# Mutating a nanobody against the sulfur carrier protein ThiS

An arginine sits in a loop of ThiS, a sulfur carrier protein from Actinomycetes, offering a binder both a charged tip and a long hydrocarbon stem. The site also includes acidic loop residues and largely nonpolar strands.

The target sequence was: MKVIINGEPRELPGGTSVADAVAAVTGGAPGAASGVAAALNDEVVRRSAWAGTPLKDADRLEVLTAVQGG

The starting nanobody (VHH) was: EVQLVESGGGLVQPGRSLTLSCAASGFISRFDFVGWYRQAPGKQRELVAAIEDGVAAYADSVKGRFTISRDNAKNSIYLQMNSLRPEDTALYYCAANEDAVGKSYWGQGTQVTVSS

Here is the predicted structure of the unmutated complex.
Amino acid sequence: MKVIINGEPRELPGGTSVADAVAAVTGGAPGAASGVAAALNDEVVRRSAWAGTPLKDADRLEVLTAVQGG
Amino acid sequence: EVQLVESGGGLVQPGRSLTLSCAASGFISRFDFVGWYRQAPGKQRELVAAIEDGVAAYADSVKGRFTISRDNAKNSIYLQMNSLRPEDTALYYCAANEDAVGKSYWGQGTQVTVSS
């Protein structure tokens, strides 16, 4: 399926969840990243719901991250 | 039912700063997520800053320039925008989400225009 993550087109396997996509973008363990927020098609997806929220073709996902010092 | 009202938008020159405010009609301490979205003309709305479970996060395009904060005692959410650029021109929306209810609340937006 084809989705847009942070404005970039990505092709992902069917059944990919928001948790999987966040892990791919941040390079961290799925669902464990502190300081990460996600919005799917302009609606927040709370961290507790990431694993239970599948992506669909043409979805738009915004992944925000914390500011790191240094 | 909570209402969110944004203010502080305006016309500013590039390189200047603005502080947006979002006043809530109820206690914001119940919201586990607060955030600012923006929508530029002809573009899709995007989330630019959020506090979720006490941790601030930002889109790459605004990191180092924008700072989100919340003041639960004042029932207010703020966005400090520094080093503004013409591409920051947009209608800015305050948003909040209460996980227990699964409901998002939105303001009507405040316009920020950055132009020479």

Numbering is sequential along each chain and follows no antibody scheme. Every structure here was predicted, and every verdict on binding was computed from those structures rather than measured. In each round, a script mutated the running best binder.

## Round 1: E52A and Y58S

In the binder's CDR2, Glu52 formed a salt bridge with target Arg46, and Tyr58 lay against target Val67. Applied together, E52A and Y58S were predicted to be detrimental to binding. Both interactions disappeared, although Ser58 kept a backbone hydrogen bond to target Thr65. Either loss could have been responsible.

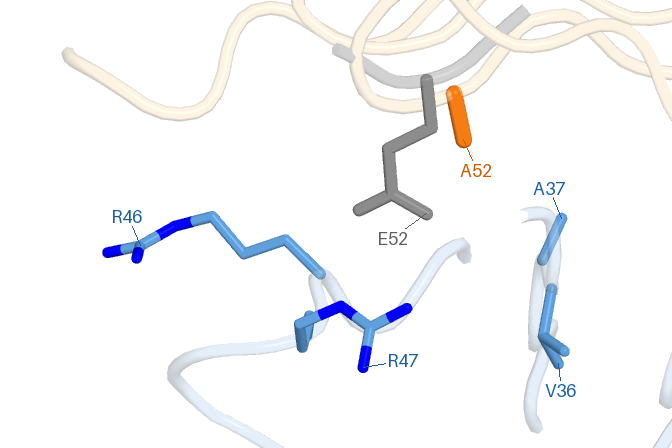
E52A near target Val36, Ala37, Arg46 and Arg47, with the old side chain gray, the new one orange and target residues blue. The close-ups each come from a single predicted structure, whose polar contacts are dashed; the text follows the consensus of the predictions, so the two can differ.

## Round 2: F33N and A59V

Phe33 in CDR1 touched target Val44 and Arg46, while Ala59 in CDR2 touched target Leu64. The F33N/A59V variant was expected to be far less able to bind. No reliable binding arrangement emerged, so there were no new contacts to explain why.

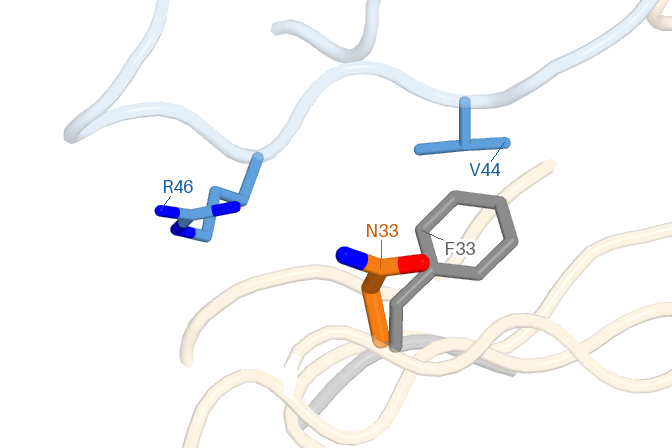
F33N beside target Val44 and Arg46.

## Round 3: A50F and D99Y

Ala50 in CDR2 grazed target Ala37 and Leu64, and Asp99 in CDR3 rested against target Arg46. Carrying A50F and D99Y, the binder was greatly impaired in predicted binding. It could not be placed with confidence, perhaps because one or both rings lacked room.

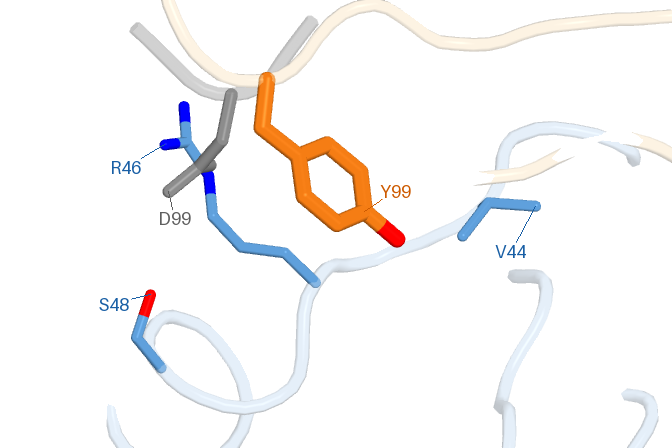
D99Y with target Val44, Arg46 and Ser48.

## Round 4: A57V and V101T

Ala57 in CDR2 contacted target Leu64 and Thr65, whereas Val101 in CDR3 had no consistent partner. A57V with V101T was computed to stabilize the complex, and both were carried forward.

Val57 additionally reached target Gly35 and Ala66, and binder Asp99 gained a salt bridge to target Arg46. Thr101 remained unengaged, so fuller packing by valine was the likelier cause, though neither mutation was tested alone.

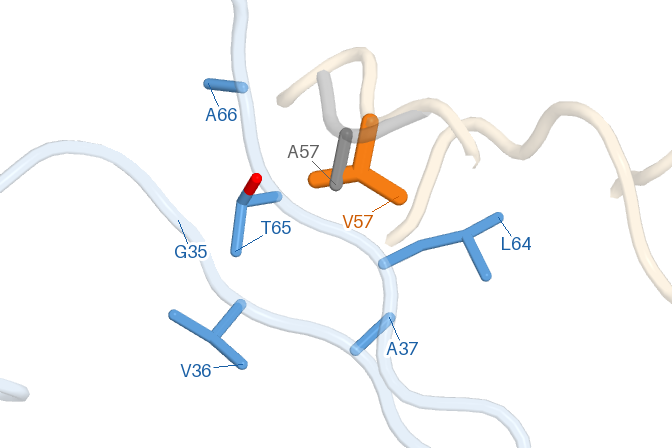
A57V among target Gly35, Leu64, Thr65 and Ala66.

## Round 5: F33G and D99W

Binder Phe33 covered target Val44, and binder Asp99 paired with target Arg46. With F33G and D99W, predicted association was strongly disfavored relative to the running best. Gly33 made no lasting contact. Trp99 touched the arginine but could not balance its charge, and the bridges from binder Glu52 and Asp53 also vanished. Lost packing and lost charge pairing may both have contributed.

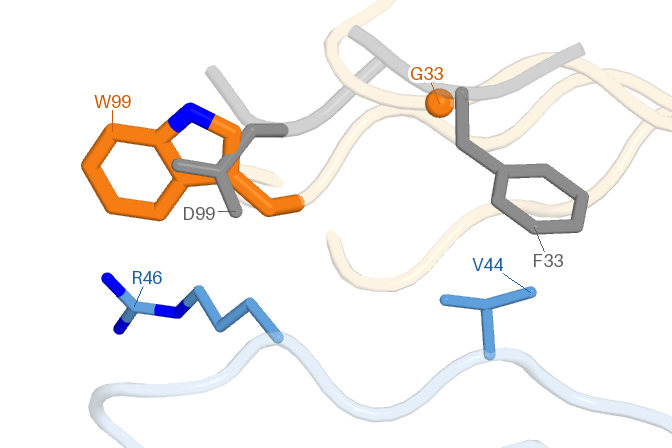
D99W and F33G near target Val44 and Arg46.

## Round 6: S104Q

Ser104 in CDR3 formed a hydrogen bond with target Glu43. S104Q was predicted to benefit binding and joined the running best.

Gln104 lay along target Glu43 and hydrogen-bonded to the backbone of target Asp42 and Val44. Its longer side chain, with an amide that both donates and accepts, probably reached groups that serine could not. The gain came even though binder Glu52 and Asp53 lost their salt bridges to target Arg46.

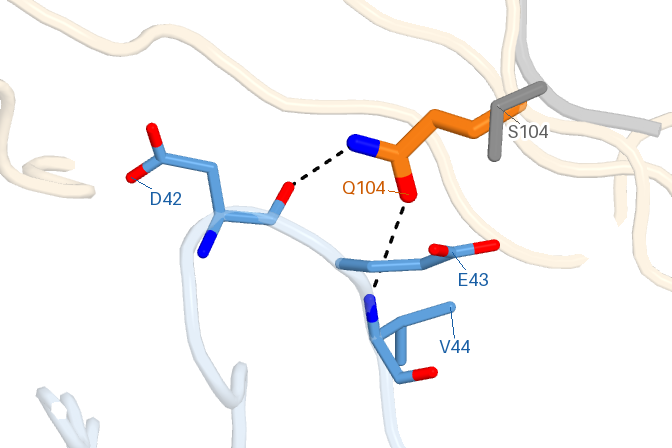
S104Q beside target Asp42, Glu43 and Val44.

## Round 7: N97Y and E98S

In CDR3, Asn97 touched target Val44 and hydrogen-bonded to target Arg46, which binder Glu98 only brushed. The N97Y/E98S variant was modelled as better able to bind and became the running best.

Tyr97 lay against both target residues, while Ser98 had no steady partner. Binder Glu52 and Asp53 regained their bridges to the arginine, and binder Asp32 lost its own. The ring may have supported the arginine's stem, but its effect could not be separated from that of E98S.

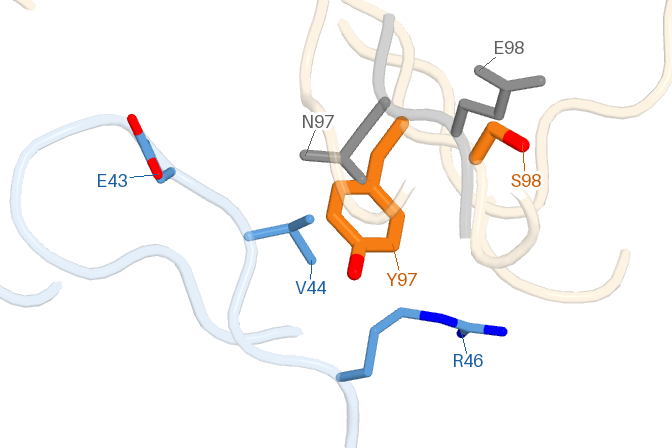
N97Y and E98S with target Glu43, Val44 and Arg46.

## Round 8: D32L and Y58W

Asp32 in CDR1 now scarcely reached target Arg46, while binder Tyr58 contacted target Thr65 and Val67. Carrying D32L and Y58W, the binder was impaired in predicted binding. Leu32 stayed peripheral and Trp58 added contact with target Ala66, but binder Lys63 no longer rested against target Thr65. The larger ring may have disturbed its neighbor, although the leucine could also have mattered.

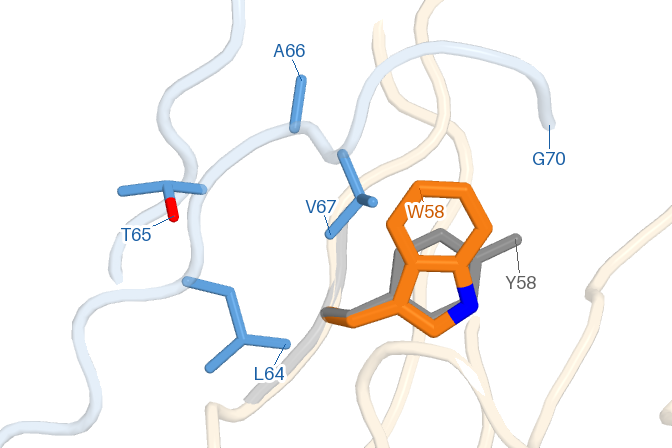
Y58W near target Leu64, Thr65, Ala66 and Val67.

## Round 9: E52K and A56L

In CDR2, Glu52 paired with target Arg46, and Ala56 skimmed target Ala66. E52K with A56L was computed to destabilize the complex greatly. Lys52 instead met target Ala37 and the backbone of target Val36, while Leu56 made only glancing contacts. The arginine also lost its bridge to binder Asp53 and its packing with binder Tyr97. Charge repulsion was a plausible cause, though not isolated.

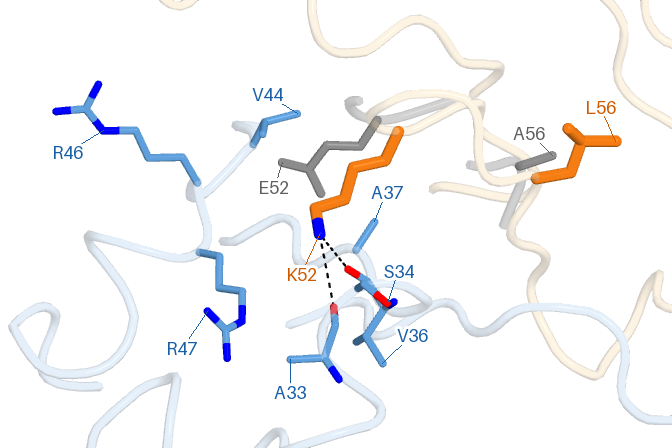
E52K and A56L with target Val36, Ala37, Arg46 and Arg47.

## Round 10: V57F

Binder Val57 sat against target Gly35, Leu64, Thr65 and Ala66. With V57F, modelled association was disfavored relative to the running best. Phe57 kept those partners and added target Val36 and Ala37, so the contacts did not explain the decline. The ring may have been too large to fit comfortably.

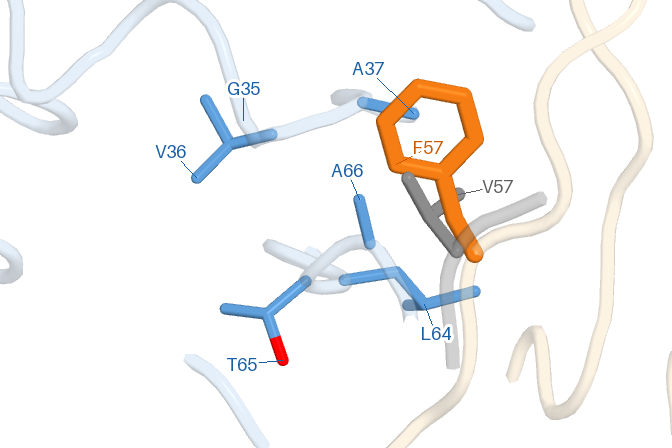
V57F among target Gly35, Val36, Ala37, Leu64, Thr65 and Ala66.

## Round 11: A56L and Q104Y

Binder Ala56 lay at the fringe of target Ala66, and binder Gln104 bonded to the backbone of target Asp42 and Val44. Together, A56L and Q104Y were predicted to harm binding. Leu56 remained marginal. Tyr104 leaned on target Glu43 and Val44 without those hydrogen bonds, and binder Arg45 lost its salt bridge to target Asp42. Packing probably failed to replace the polar interactions, though A56L may have contributed.

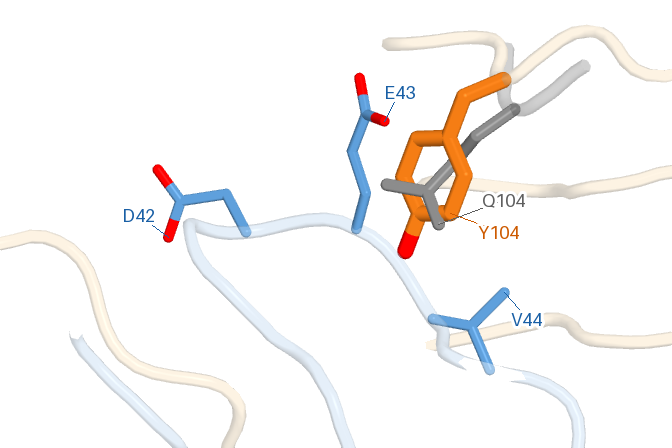
Q104Y beside target Asp42, Glu43 and Val44.

## Round 12: F33L

Binder Phe33 rested on target Val44. The F33L variant was expected to be less able to bind. Leu33 still touched the valine, suggesting that the ring's size or flat shape mattered beyond simple hydrophobic contact.

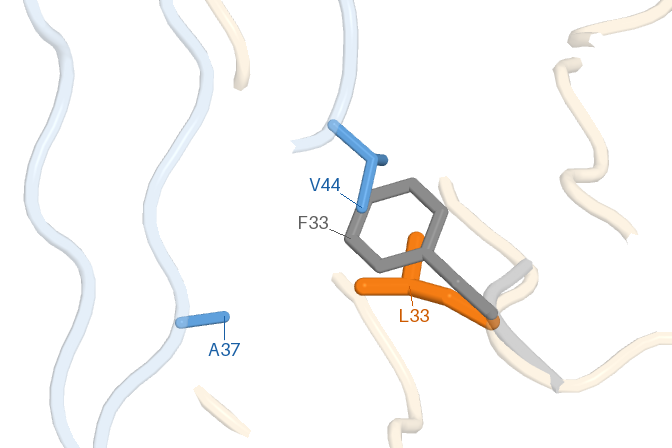
F33L near target Ala37 and Val44.

## Round 13: D32S

Binder Asp32 made only faint contact with target Arg46. Carrying D32S, the binder was essentially unchanged in predicted binding, and the mutation was not kept. Ser32 hydrogen-bonded to the arginine, perhaps gaining about as much as removing the negative charge cost.

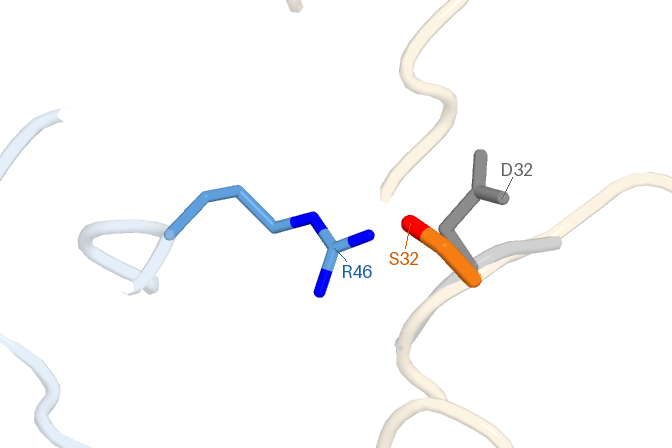
D32S beside target Arg46.

## Round 14: E52D and Y58N

Binder Glu52 lay along target Arg46 and paired with its charge, while binder Tyr58 met target Thr65 and Val67. E52D with Y58N destabilized the modelled complex. Asp52 kept the salt bridge but rested on target Ala37 instead. Asn58 retained its partners, although binder Lys63 lost packing with target Thr65. Shorter reach or the missing ring might explain the decline.

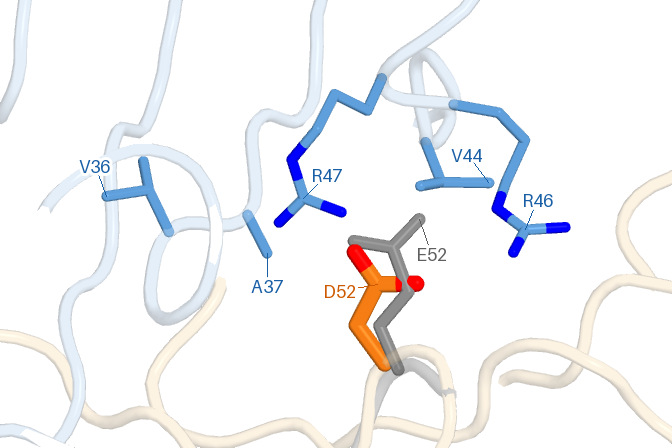
E52D with target Val36, Ala37, Val44, Arg46 and Arg47.

## Round 15: D32Y

Binder Asp32 remained barely within reach of target Arg46. With D32Y, predicted association was disfavored relative to the running best. Tyr32 pressed against the arginine and bonded to the backbone of target Arg47, but binder Glu52 and Asp53 lost their salt bridges. The ring apparently displaced these partners without adequate compensation.

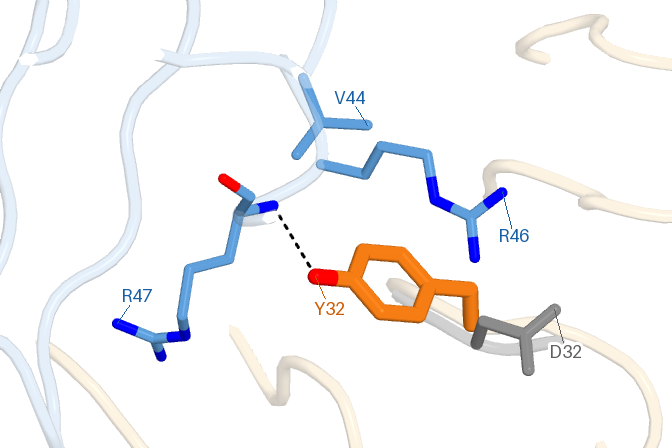
D32Y near target Val44, Arg46 and Arg47.

## Round 16: D99M

Binder Asp99 formed a salt bridge with target Arg46. D99M was predicted to be detrimental to binding. Met99 offered the arginine only nonpolar contact, which suggested that the negative charge was what this position had contributed.

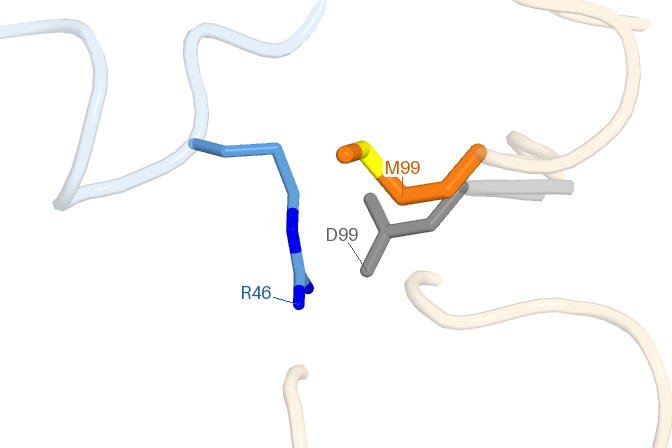
D99M beside target Arg46.

## The final design

The overall best design came from round 7 and carried A57V, N97Y, E98S, V101T and S104Q. It was predicted to bind far better than the starting nanobody, with a confidently modelled interface.

Its sequence was: EVQLVESGGGLVQPGRSLTLSCAASGFISRFDFVGWYRQAPGKQRELVAAIEDGVAVYADSVKGRFTISRDNAKNSIYLQMNSLRPEDTALYYCAAYSDATGKQYWGQGTQVTVSS

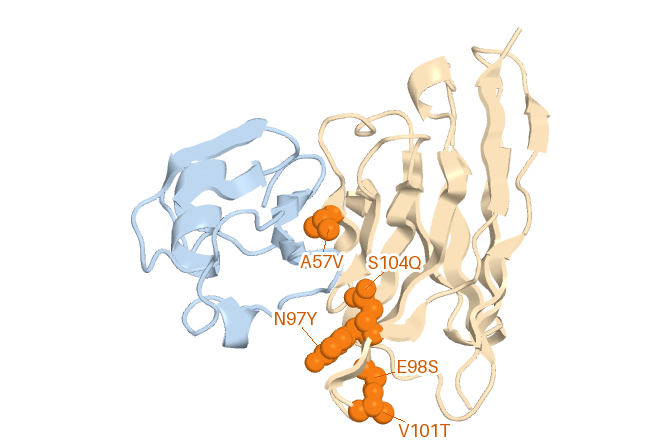
The final complex, with the target pale blue, the binder pale orange and the mutated side chains as orange spheres.

## What ThiS wants from a binder

Around target Arg46, the predictions favored acidic binder residues: Glu52, Asp53 and Asp99, with the clearest evidence for Asp99. They also favored aromatic rings against target Val44, supplied by binder Phe33 and Tyr97, the latter tested only alongside Ser98.

The target's Asp42–Val44 backbone was best served by glutamine at binder position 104. Near target Leu64 and Thr65, the preferred design had a medium-sized valine at binder position 57 and retained Tyr58. Framework residues Tyr37, Arg45, Leu47 and Lys63 also lined the interface but were never varied.

The predictions argued against shrinking binder Phe33, replacing the charge of Asp99 with a nonpolar group, or placing large rings at binder positions 32 and 57. Paired mutations also cautioned against replacing binder Glu52 or Tyr58. Extra contacts alone did not ensure better predicted binding when size, charge or hydrogen bonding suited the site less well.